# Strand pairing and side-chain contacts in a minibinder against a bacterial aldolase-fold protein

An arginine, with its long aliphatic stem and charged tip, projected from a loop at one side of the binding site. The rest of the site comprised an extended segment near the N terminus and several neighboring loops. The target was a bacterial class II aldolase/adducin N-terminal domain-containing protein, and the binder had 93 residues. All structures and binding outcomes described here were computed, and none was measured.

Target sequence: MVEREGVIKFQLEYEPGPPLAVEELRELNAWRRILFLLQLIGQDPHRYDGFGFGNLSRRLPPLDAPEKRRPFVISGTQTGALPELGPEHYTVVSGCDSGRNRVEASGPVRPSSEALTHGILYDLDGGLQVVMHVHSPPLWRHAGALGIPMTAAAVPYGTPEMAAEVRRLFGTADFSAGPVFAMGGHEDGVVAFGHSAEEAGTALLRQLARALALDR

Starting binder: RRRRRKRRMVEAMEEFAEENGMELTVDGNDITFTPADSSSGDPAFEFFWDNEDGGFMILKLKDTDEVKALFEELIEELQEAWDEIFEEEEEEQ

Computed backbone of the complex, before any changes:
């Protein structure tokens, strides 16, 4: 089995609520627009049966919150096809517990079904400020040649087992190529992370250029 | 394939509901199971189908032993159907 996904993603406790102010989303949303233009986030009728792909998030105060309770804003479910997002397309995750497979969110839209992966990263490193999950065939296929760490293919995406695998990767892998890893159990899945949107985004773009050079 | 996955999953849910005396309501990506004999009409399970990667988020699971047992049985059946789809897709490639 090349890719394995669980049929259940997580239990969601969601309350409708107001969007964040445009000012709080401006930089993150500008990077989302770049990722969409590069087809790293999006929707394509010839890929993934036409489903949308990709999501991104930014940590919110309090920055000293304990694990599982570190707030972040994330792009909502079913937003991949939209060339531009507004505040109504982002929501706040206030609780993210991979061990209980549980997400708590409030905002104008339900969070991405991939919110647990973002929460796992914020739990691993309280200093992380941005996570970008994208789909990129060239990055995914060339991860080994580029020195990009990869999670084990047998580990299902969006599961408590993925949380343990990401922890293992961060404890053992060499991130000298940049703050980027690939997901072996999630076709084309690549994650960039950083202490700012600029750090995560530029690392991703740098590796994409290197991957495309190998395709030629 | 993900649209085929959703249809296959909903079909499995419909069969499960019929076999277990539940009514299934499908409203877009929201799917609700309600016991047919419920005087209150309160849902036992609520799911949201995620078009982004396929699969379900759980929106509600009524906290009783009877409902939890039915839920675990449903999830086993859904996971089996899900795994069959993957096997079919591997053979097509």

In the starting model, the binder's fourth strand made backbone hydrogen bonds along target residues Val7 to Leu12. Its second helix lay against target Val7 and Ile8, its Asp30 formed a salt bridge with the target's arginine, Arg110, and its N terminus reached target Asp49 and Phe51. Each round applied substitutions to the baseline, the best binder so far, and was judged against it.

## The pairing strand and its neighbors

Round 1 combined Phe56Leu with Ile58Trp, and computed binding went down sharply. Both positions had hydrogen-bonded to the target backbone, with Phe56 also resting against target Val7, and Ile58 against target Ile8 and Gln11. The variant could not be placed reliably on the target, so its contacts offered no explanation, and it was discarded.

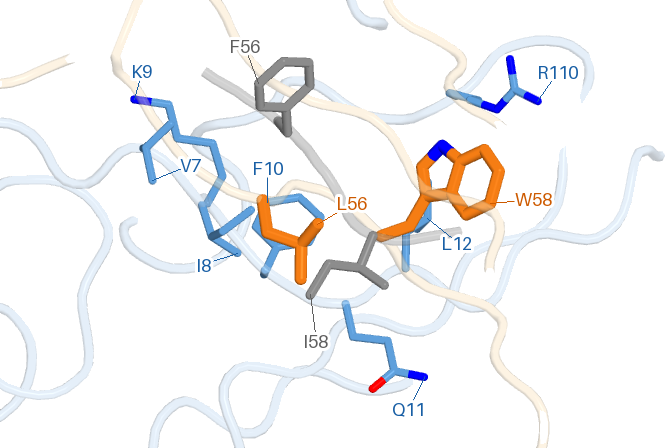
Phe56Leu and Ile58Trp, overlaid on the earlier design's pose near target Val7 to Leu12, with old side chains in gray, new ones in orange and target residues in blue. In every panel, a dashed line is a polar contact in that particular model; the discussion ignores those that don't recur across predictions.

In round 2, Ile58Trp was paired with Leu59Asn, and predicted affinity increased. Trp58 kept the backbone bonds to target Phe10 and Leu12, while its side chain met Phe10 and Gln11. Leu59 had leaned on target Leu12 and Arg110, whereas Asn59 touched Leu12 and Glu13 and hydrogen-bonded to Gln11. A broad ring and a polar amide may both have suited this partly polar stretch. Both were carried forward, and their success suggested that tryptophan alone had not caused the round 1 result.

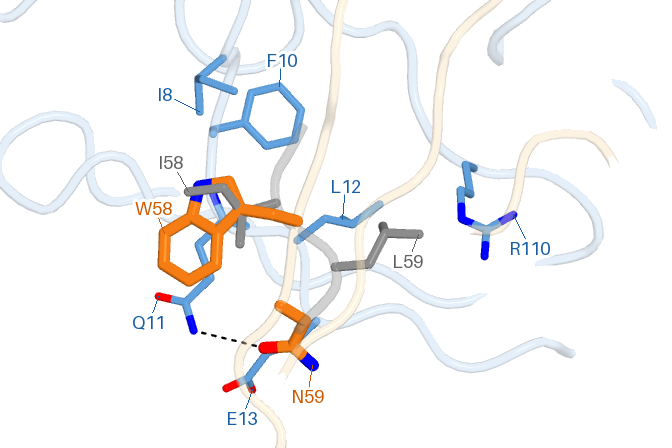
Ile58Trp and Leu59Asn with target Phe10, Gln11, Leu12 and Glu13.

Arg1His and Met57Leu, tested in round 3, were computed to be unfavorable. Arg1 had only grazed target Asp49, and histidine made no lasting contact. Met57 had spanned target Phe10, Leu12, Arg110 and Ser113. Leucine kept the first two and added Lys9 but missed the Arg110 loop, perhaps because it is shorter and branched. Neither substitution was kept.

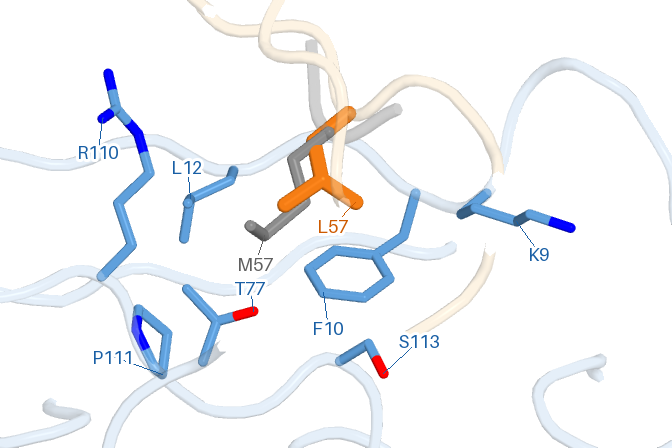
Met57Leu among target Lys9, Phe10, Leu12, Arg110 and Ser113.

Round 4 introduced Phe48Gln and Gln79Asp, and predicted affinity decreased. Gln48 still lay against target Arg110, though without an aromatic face to offer it. Gln79 had hydrogen-bonded to the backbone of target Val7, which the shorter aspartate scarcely reached. A new salt bridge from binder Asp50 to target Lys9 evidently did not compensate, and the baseline stood.

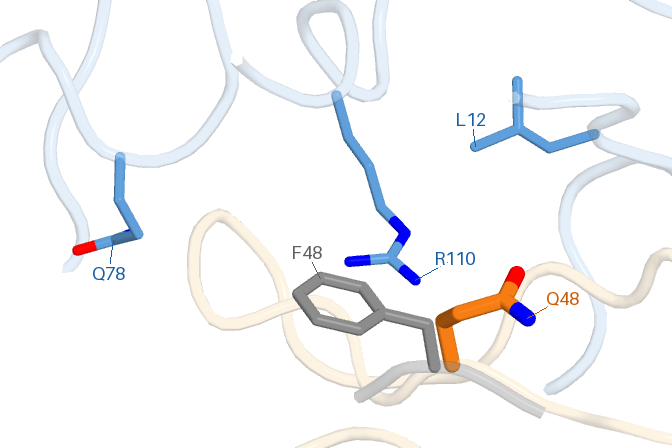
Phe48Gln near target Leu12, Gln78 and Arg110.

With Phe56Pro and Asp83Asn in round 5, computed binding fell steeply. No dependable complex emerged, and the pair was dropped. Phe56 had made backbone bonds to target Val7 and Lys9, and Asp83 a salt bridge to target Arg4. Proline lacks an amide hydrogen and fits strands poorly, while asparagine lacks the charge, so either could have contributed.

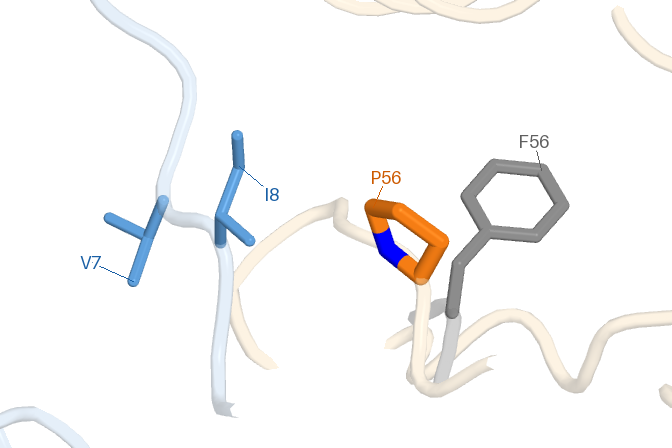
Phe56Pro beside target Val7 and Ile8.

## The flanks of the interface

Round 6 brought Lys6Phe and Asn51Met, and computed binding went up. Binder position 6 made no persistent contact before or after, and Met51, like the asparagine, only brushed target Phe51 and Gln78. Elsewhere, target Arg4 exchanged its salt-bridge partner from binder Asp83 to Glu90. These contacts did not explain the gain, but both substitutions entered the baseline.

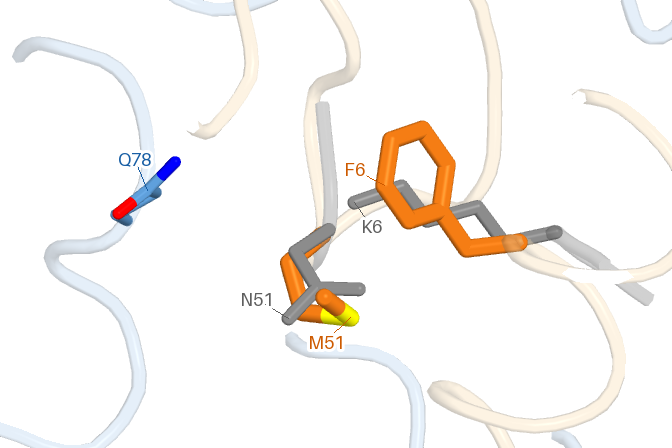
Asn51Met and Lys6Phe, with target Gln78.

The round 7 pair, Phe47Asp and Glu90Trp, was computed to be strongly unfavorable. Tryptophan could not replace the charge that Glu90 had offered target Arg4. Phe47 had hardly touched target Ile8, but aspartate in this hydrophobic strand position might have disturbed the binder's own fold. Without a trustworthy pose these possibilities remained unresolved, and the variant was rejected.

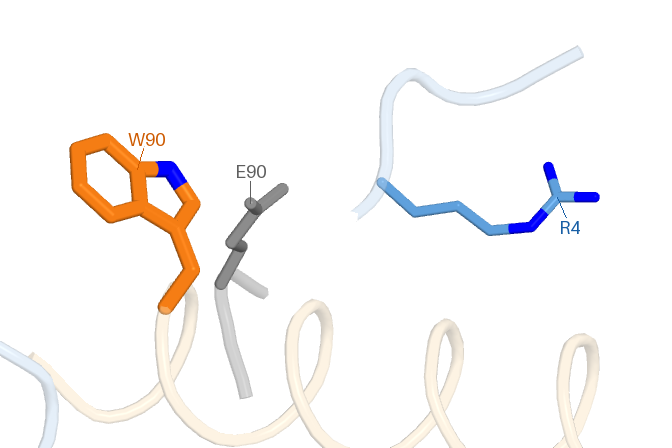
Glu90Trp next to target Arg4.

Round 8 tested Asp53Lys with Phe56Gln, and predicted affinity decreased greatly. Asp53 had hydrogen-bonded to target Ser113, and Phe56 had covered target Val7 and Ile8. The substitutions reversed a charge and put a polar group against aliphatic side chains, either plausibly costly. The binding mode was left uncertain, and neither was retained.

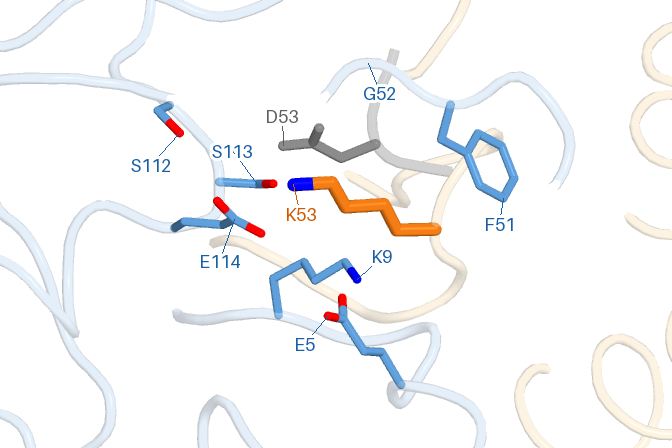
Asp53Lys, superposed on the earlier design's pose, near target Lys9, Ser112, Ser113 and Glu114.

After Phe48Ile and Met57Gly in round 9, computed binding went far down. Both original side chains had contacted target Arg110, and Met57 had also met Phe10, Leu12 and Ser113. Losing a ring and an entire side chain probably left this surface poorly covered, although no credible pose was available to confirm it. The baseline was unchanged.

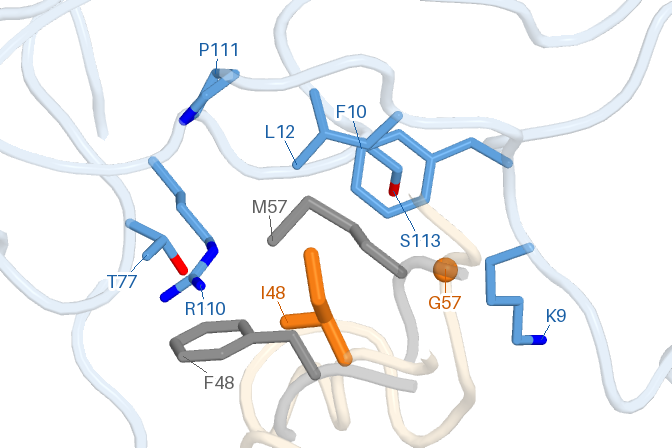
Met57Gly and Phe48Ile near target Phe10, Leu12, Arg110 and Ser113.

## The helices and the adjoining strand

Round 10 made Arg5Lys and the reversion Asn59Leu, which together were computed to be highly unfavorable. Lys5 preserved the arginine's salt bridge to target Asp49 and its contact with Phe51. Leu59 touched target Leu12 but could not hydrogen-bond to Gln11. That lost bond was a plausible cause, though it was not tested alone, and Arg5 and Asn59 stayed.

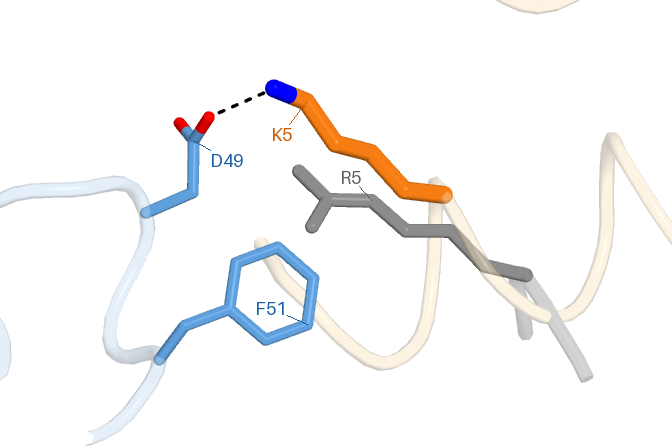
Arg5Lys with target Asp49 and Phe51.

Gly54Lys accompanied Met57Leu in round 11, and predicted affinity dropped markedly. Where glycine had made only glancing contacts, Lys54 formed a salt bridge with target Asp49 and met Phe51, while binder Arg5 lost its contact with that ring. Leu57 again missed target Arg110 and Ser113, and this time Leu12 too. The added charge pair apparently did not offset these losses, and the variant was set aside.

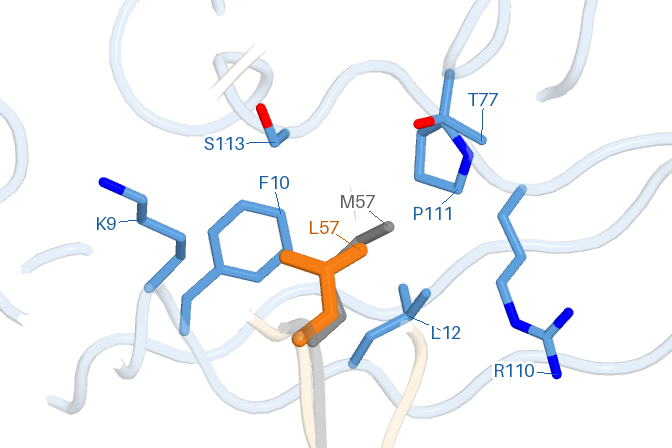
Met57Leu with target Lys9, Phe10, Leu12, Arg110 and Ser113.

Round 12 combined Arg1Ser and Gln79Glu, and predicted affinity increased. Serine gave up the salt bridge that Arg1 made with target Asp49 in this baseline. Glu79 lay along target Gly6, Val7 and Ile8, extending the glutamine's hydrogen bonding from the Val7 backbone to that of Ile8. A carboxylate can accept bonds from backbone amides, and the aspartate of round 4 suggested that length also mattered. Both substitutions were adopted, with their separate effects unknown.

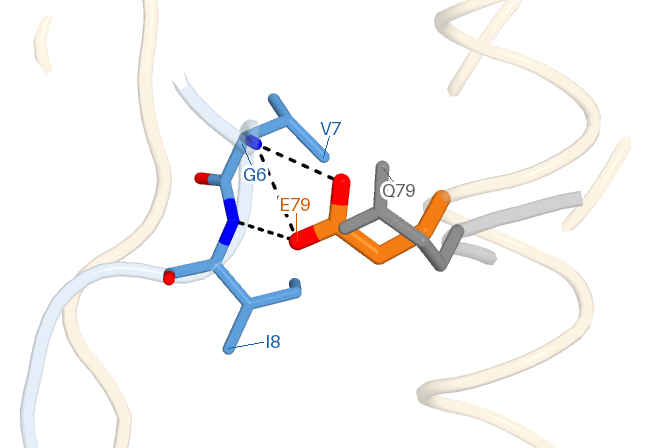
Gln79Glu against target Gly6, Val7 and Ile8.

When Gly55Val and Trp82Tyr were made in round 13, computed binding went down. Val55 contacted target Val7 and Lys9 more fully than glycine had. Tyr82 kept the contact with target Val7 but lost the tryptophan's hydrogen bond to the Glu5 backbone and its contact with Phe51. The larger indole seemed better shaped to bridge these residues, and neither substitution was kept.

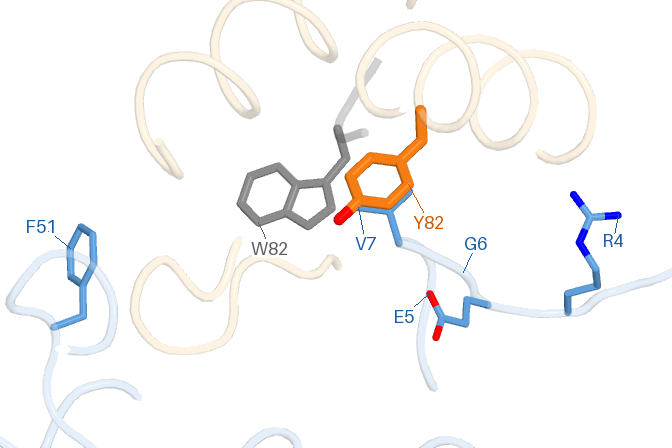
Trp82Tyr among target Glu5, Val7 and Phe51.

In round 14, Phe56Leu with Trp82Tyr was computed to be unfavorable. Leu56 preserved the backbone pairing and touched target Ile8, but no longer Val7. Tyr82 showed the same losses as before. Smaller side chains at both positions may have thinned the hydrophobic cover around Val7, and the baseline held.

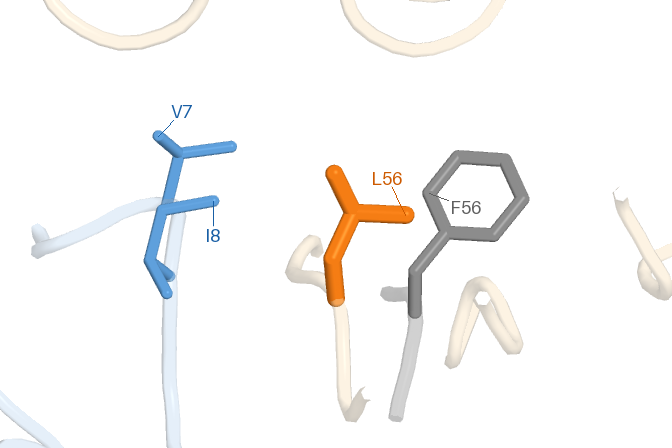
Phe56Leu with target Val7 and Ile8.

Round 15 introduced Arg5His and Glu14Arg, and predicted affinity was essentially unchanged. His5 stayed against target Phe51 but lost the arginine's contacts with Asp49, while binder position 14 remained out of steady contact. Binder Glu52 gained contacts with target Gly52 and Gln78, which may have compensated. The pair was not adopted.

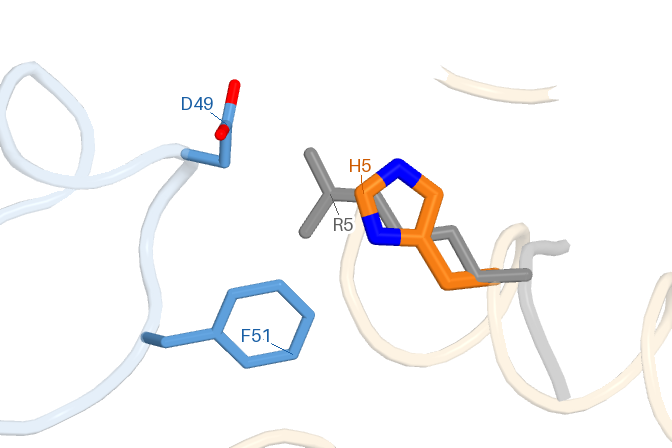
Arg5His near target Asp49 and Phe51.

## The start of the fourth strand and an outlying loop

With Gly55Val and Phe56Leu in round 16, computed binding went down substantially. Val55 touched target Lys9, and Leu56 retained the phenylalanine's backbone bonds and its contacts with Val7 and Ile8. The losses lay elsewhere: binder Asn59 with target Gln11, binder Leu78 with target Ile8, and binder Arg5 with target Phe51. This suggested a subtle shift across the interface, and the variant was discarded.

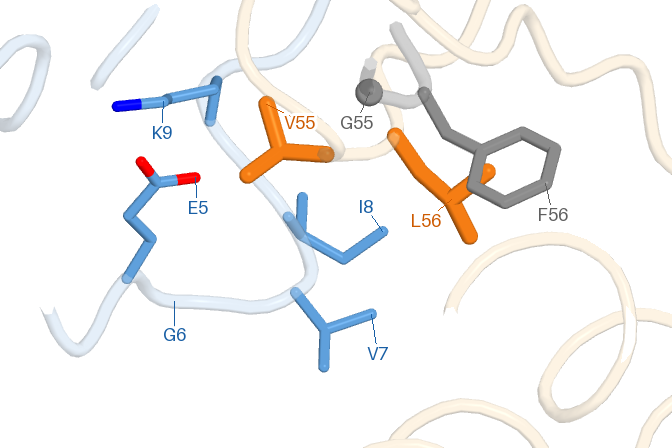
Phe56Leu and Gly55Val along target Val7, Ile8 and Lys9.

Round 17 paired Ser38Asp with Gly55Val, and predicted affinity decreased. Binder position 38 had no steady contact as either residue. Val55 again met target Val7 and Lys9, and binder Glu52 gained hydrogen bonds to the backbone of target Gln78 and Gly80. The added contacts did not account for the decline, and neither substitution was retained.

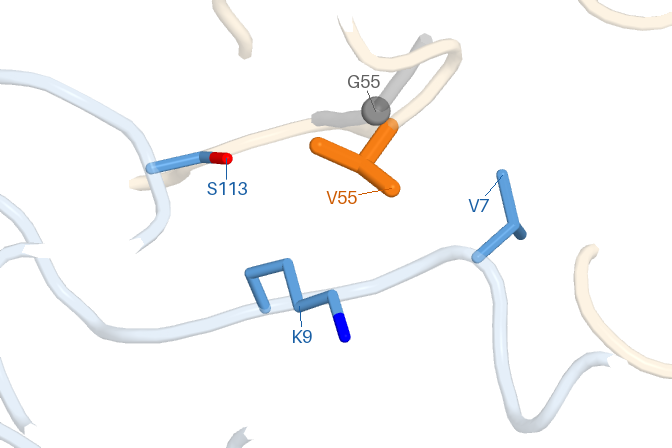
Gly55Val near target Val7, Lys9 and Ser113.

Ala36Asp and Gly55Val, in round 18, were computed to be very unfavorable. Binder position 36 made no lasting target contact either way. Val55 touched target Val7 and Lys9, but binder Glu79 lost its packing against Val7, Trp82 left target Phe51, and Arg5 lost its bond to the target Asp49 backbone. Every Val55 variant had fared worse, hinting that glycine's small size or flexibility mattered, although valine was never tested alone. This pair was also dropped.

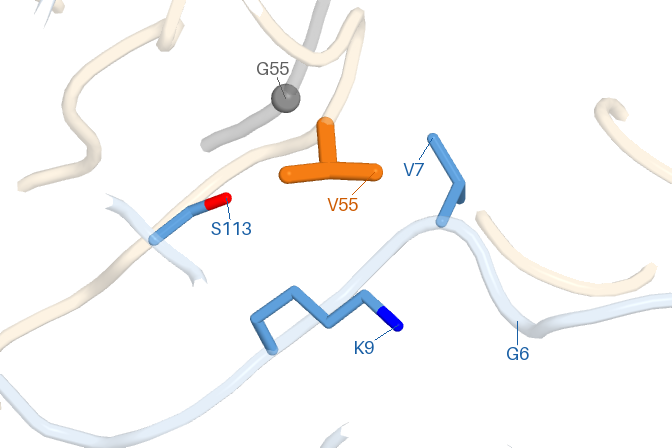
Gly55Val with target Gly6, Val7, Lys9 and Ser113.

## The whole interface

The best design was the baseline established in round 12, carrying Arg1Ser, Lys6Phe, Asn51Met, Ile58Trp, Leu59Asn and Gln79Glu. Its predicted binding was far better than that of the starting binder, and its interface was modelled with confidence.

Final binder: SRRRRFRRMVEAMEEFAEENGMELTVDGNDITFTPADSSSGDPAFEFFWDMEDGGFMWNKLKDTDEVKALFEELIEELEEAWDEIFEEEEEEQ

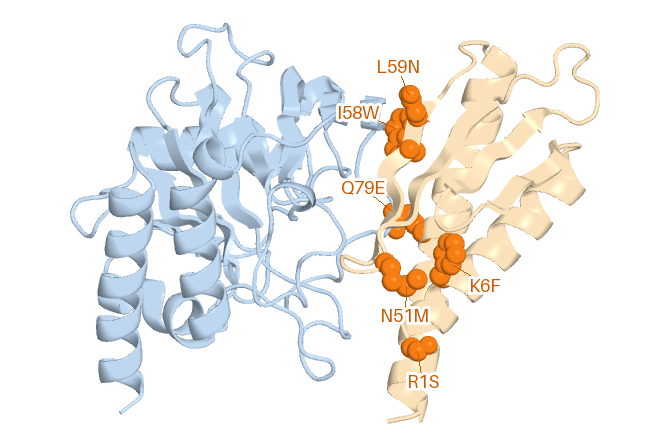
The final complex, with the target in pale blue, the binder in pale orange and side chains that differ from the start as orange spheres.

The predictions favored a binder strand paired with the backbone of target Val7, Lys9, Phe10 and Leu12. Along that strand they favored glycine at 54 and 55, phenylalanine at 56 over target Val7 and Ile8, and a long, flexible methionine at 57 reaching toward target Ser113. Tryptophan at 58 and a hydrogen-bonding asparagine at 59 together suited target Phe10 and Gln11.

Around the strand, the favored design used binder Glu79 to reach the backbone of target Val7 and Ile8, and Trp82 to bridge target Glu5, Val7 and Phe51. It met target Arg110 with aromatic Phe48 and acidic Asp30, target Arg4 with acidic Asp83 and Glu90, and target Ser113 with Asp53. The N-terminal contacts with target Asp49 appeared more dispensable.

Because substitutions came in pairs, the cautions were inferences. The predictions argued against proline or glutamine at binder position 56, smaller side chains at 56, 57, 79 or 82, added bulk at 54 or 55, and loss of the aromatic ring at 48 or the acids facing target Arg4.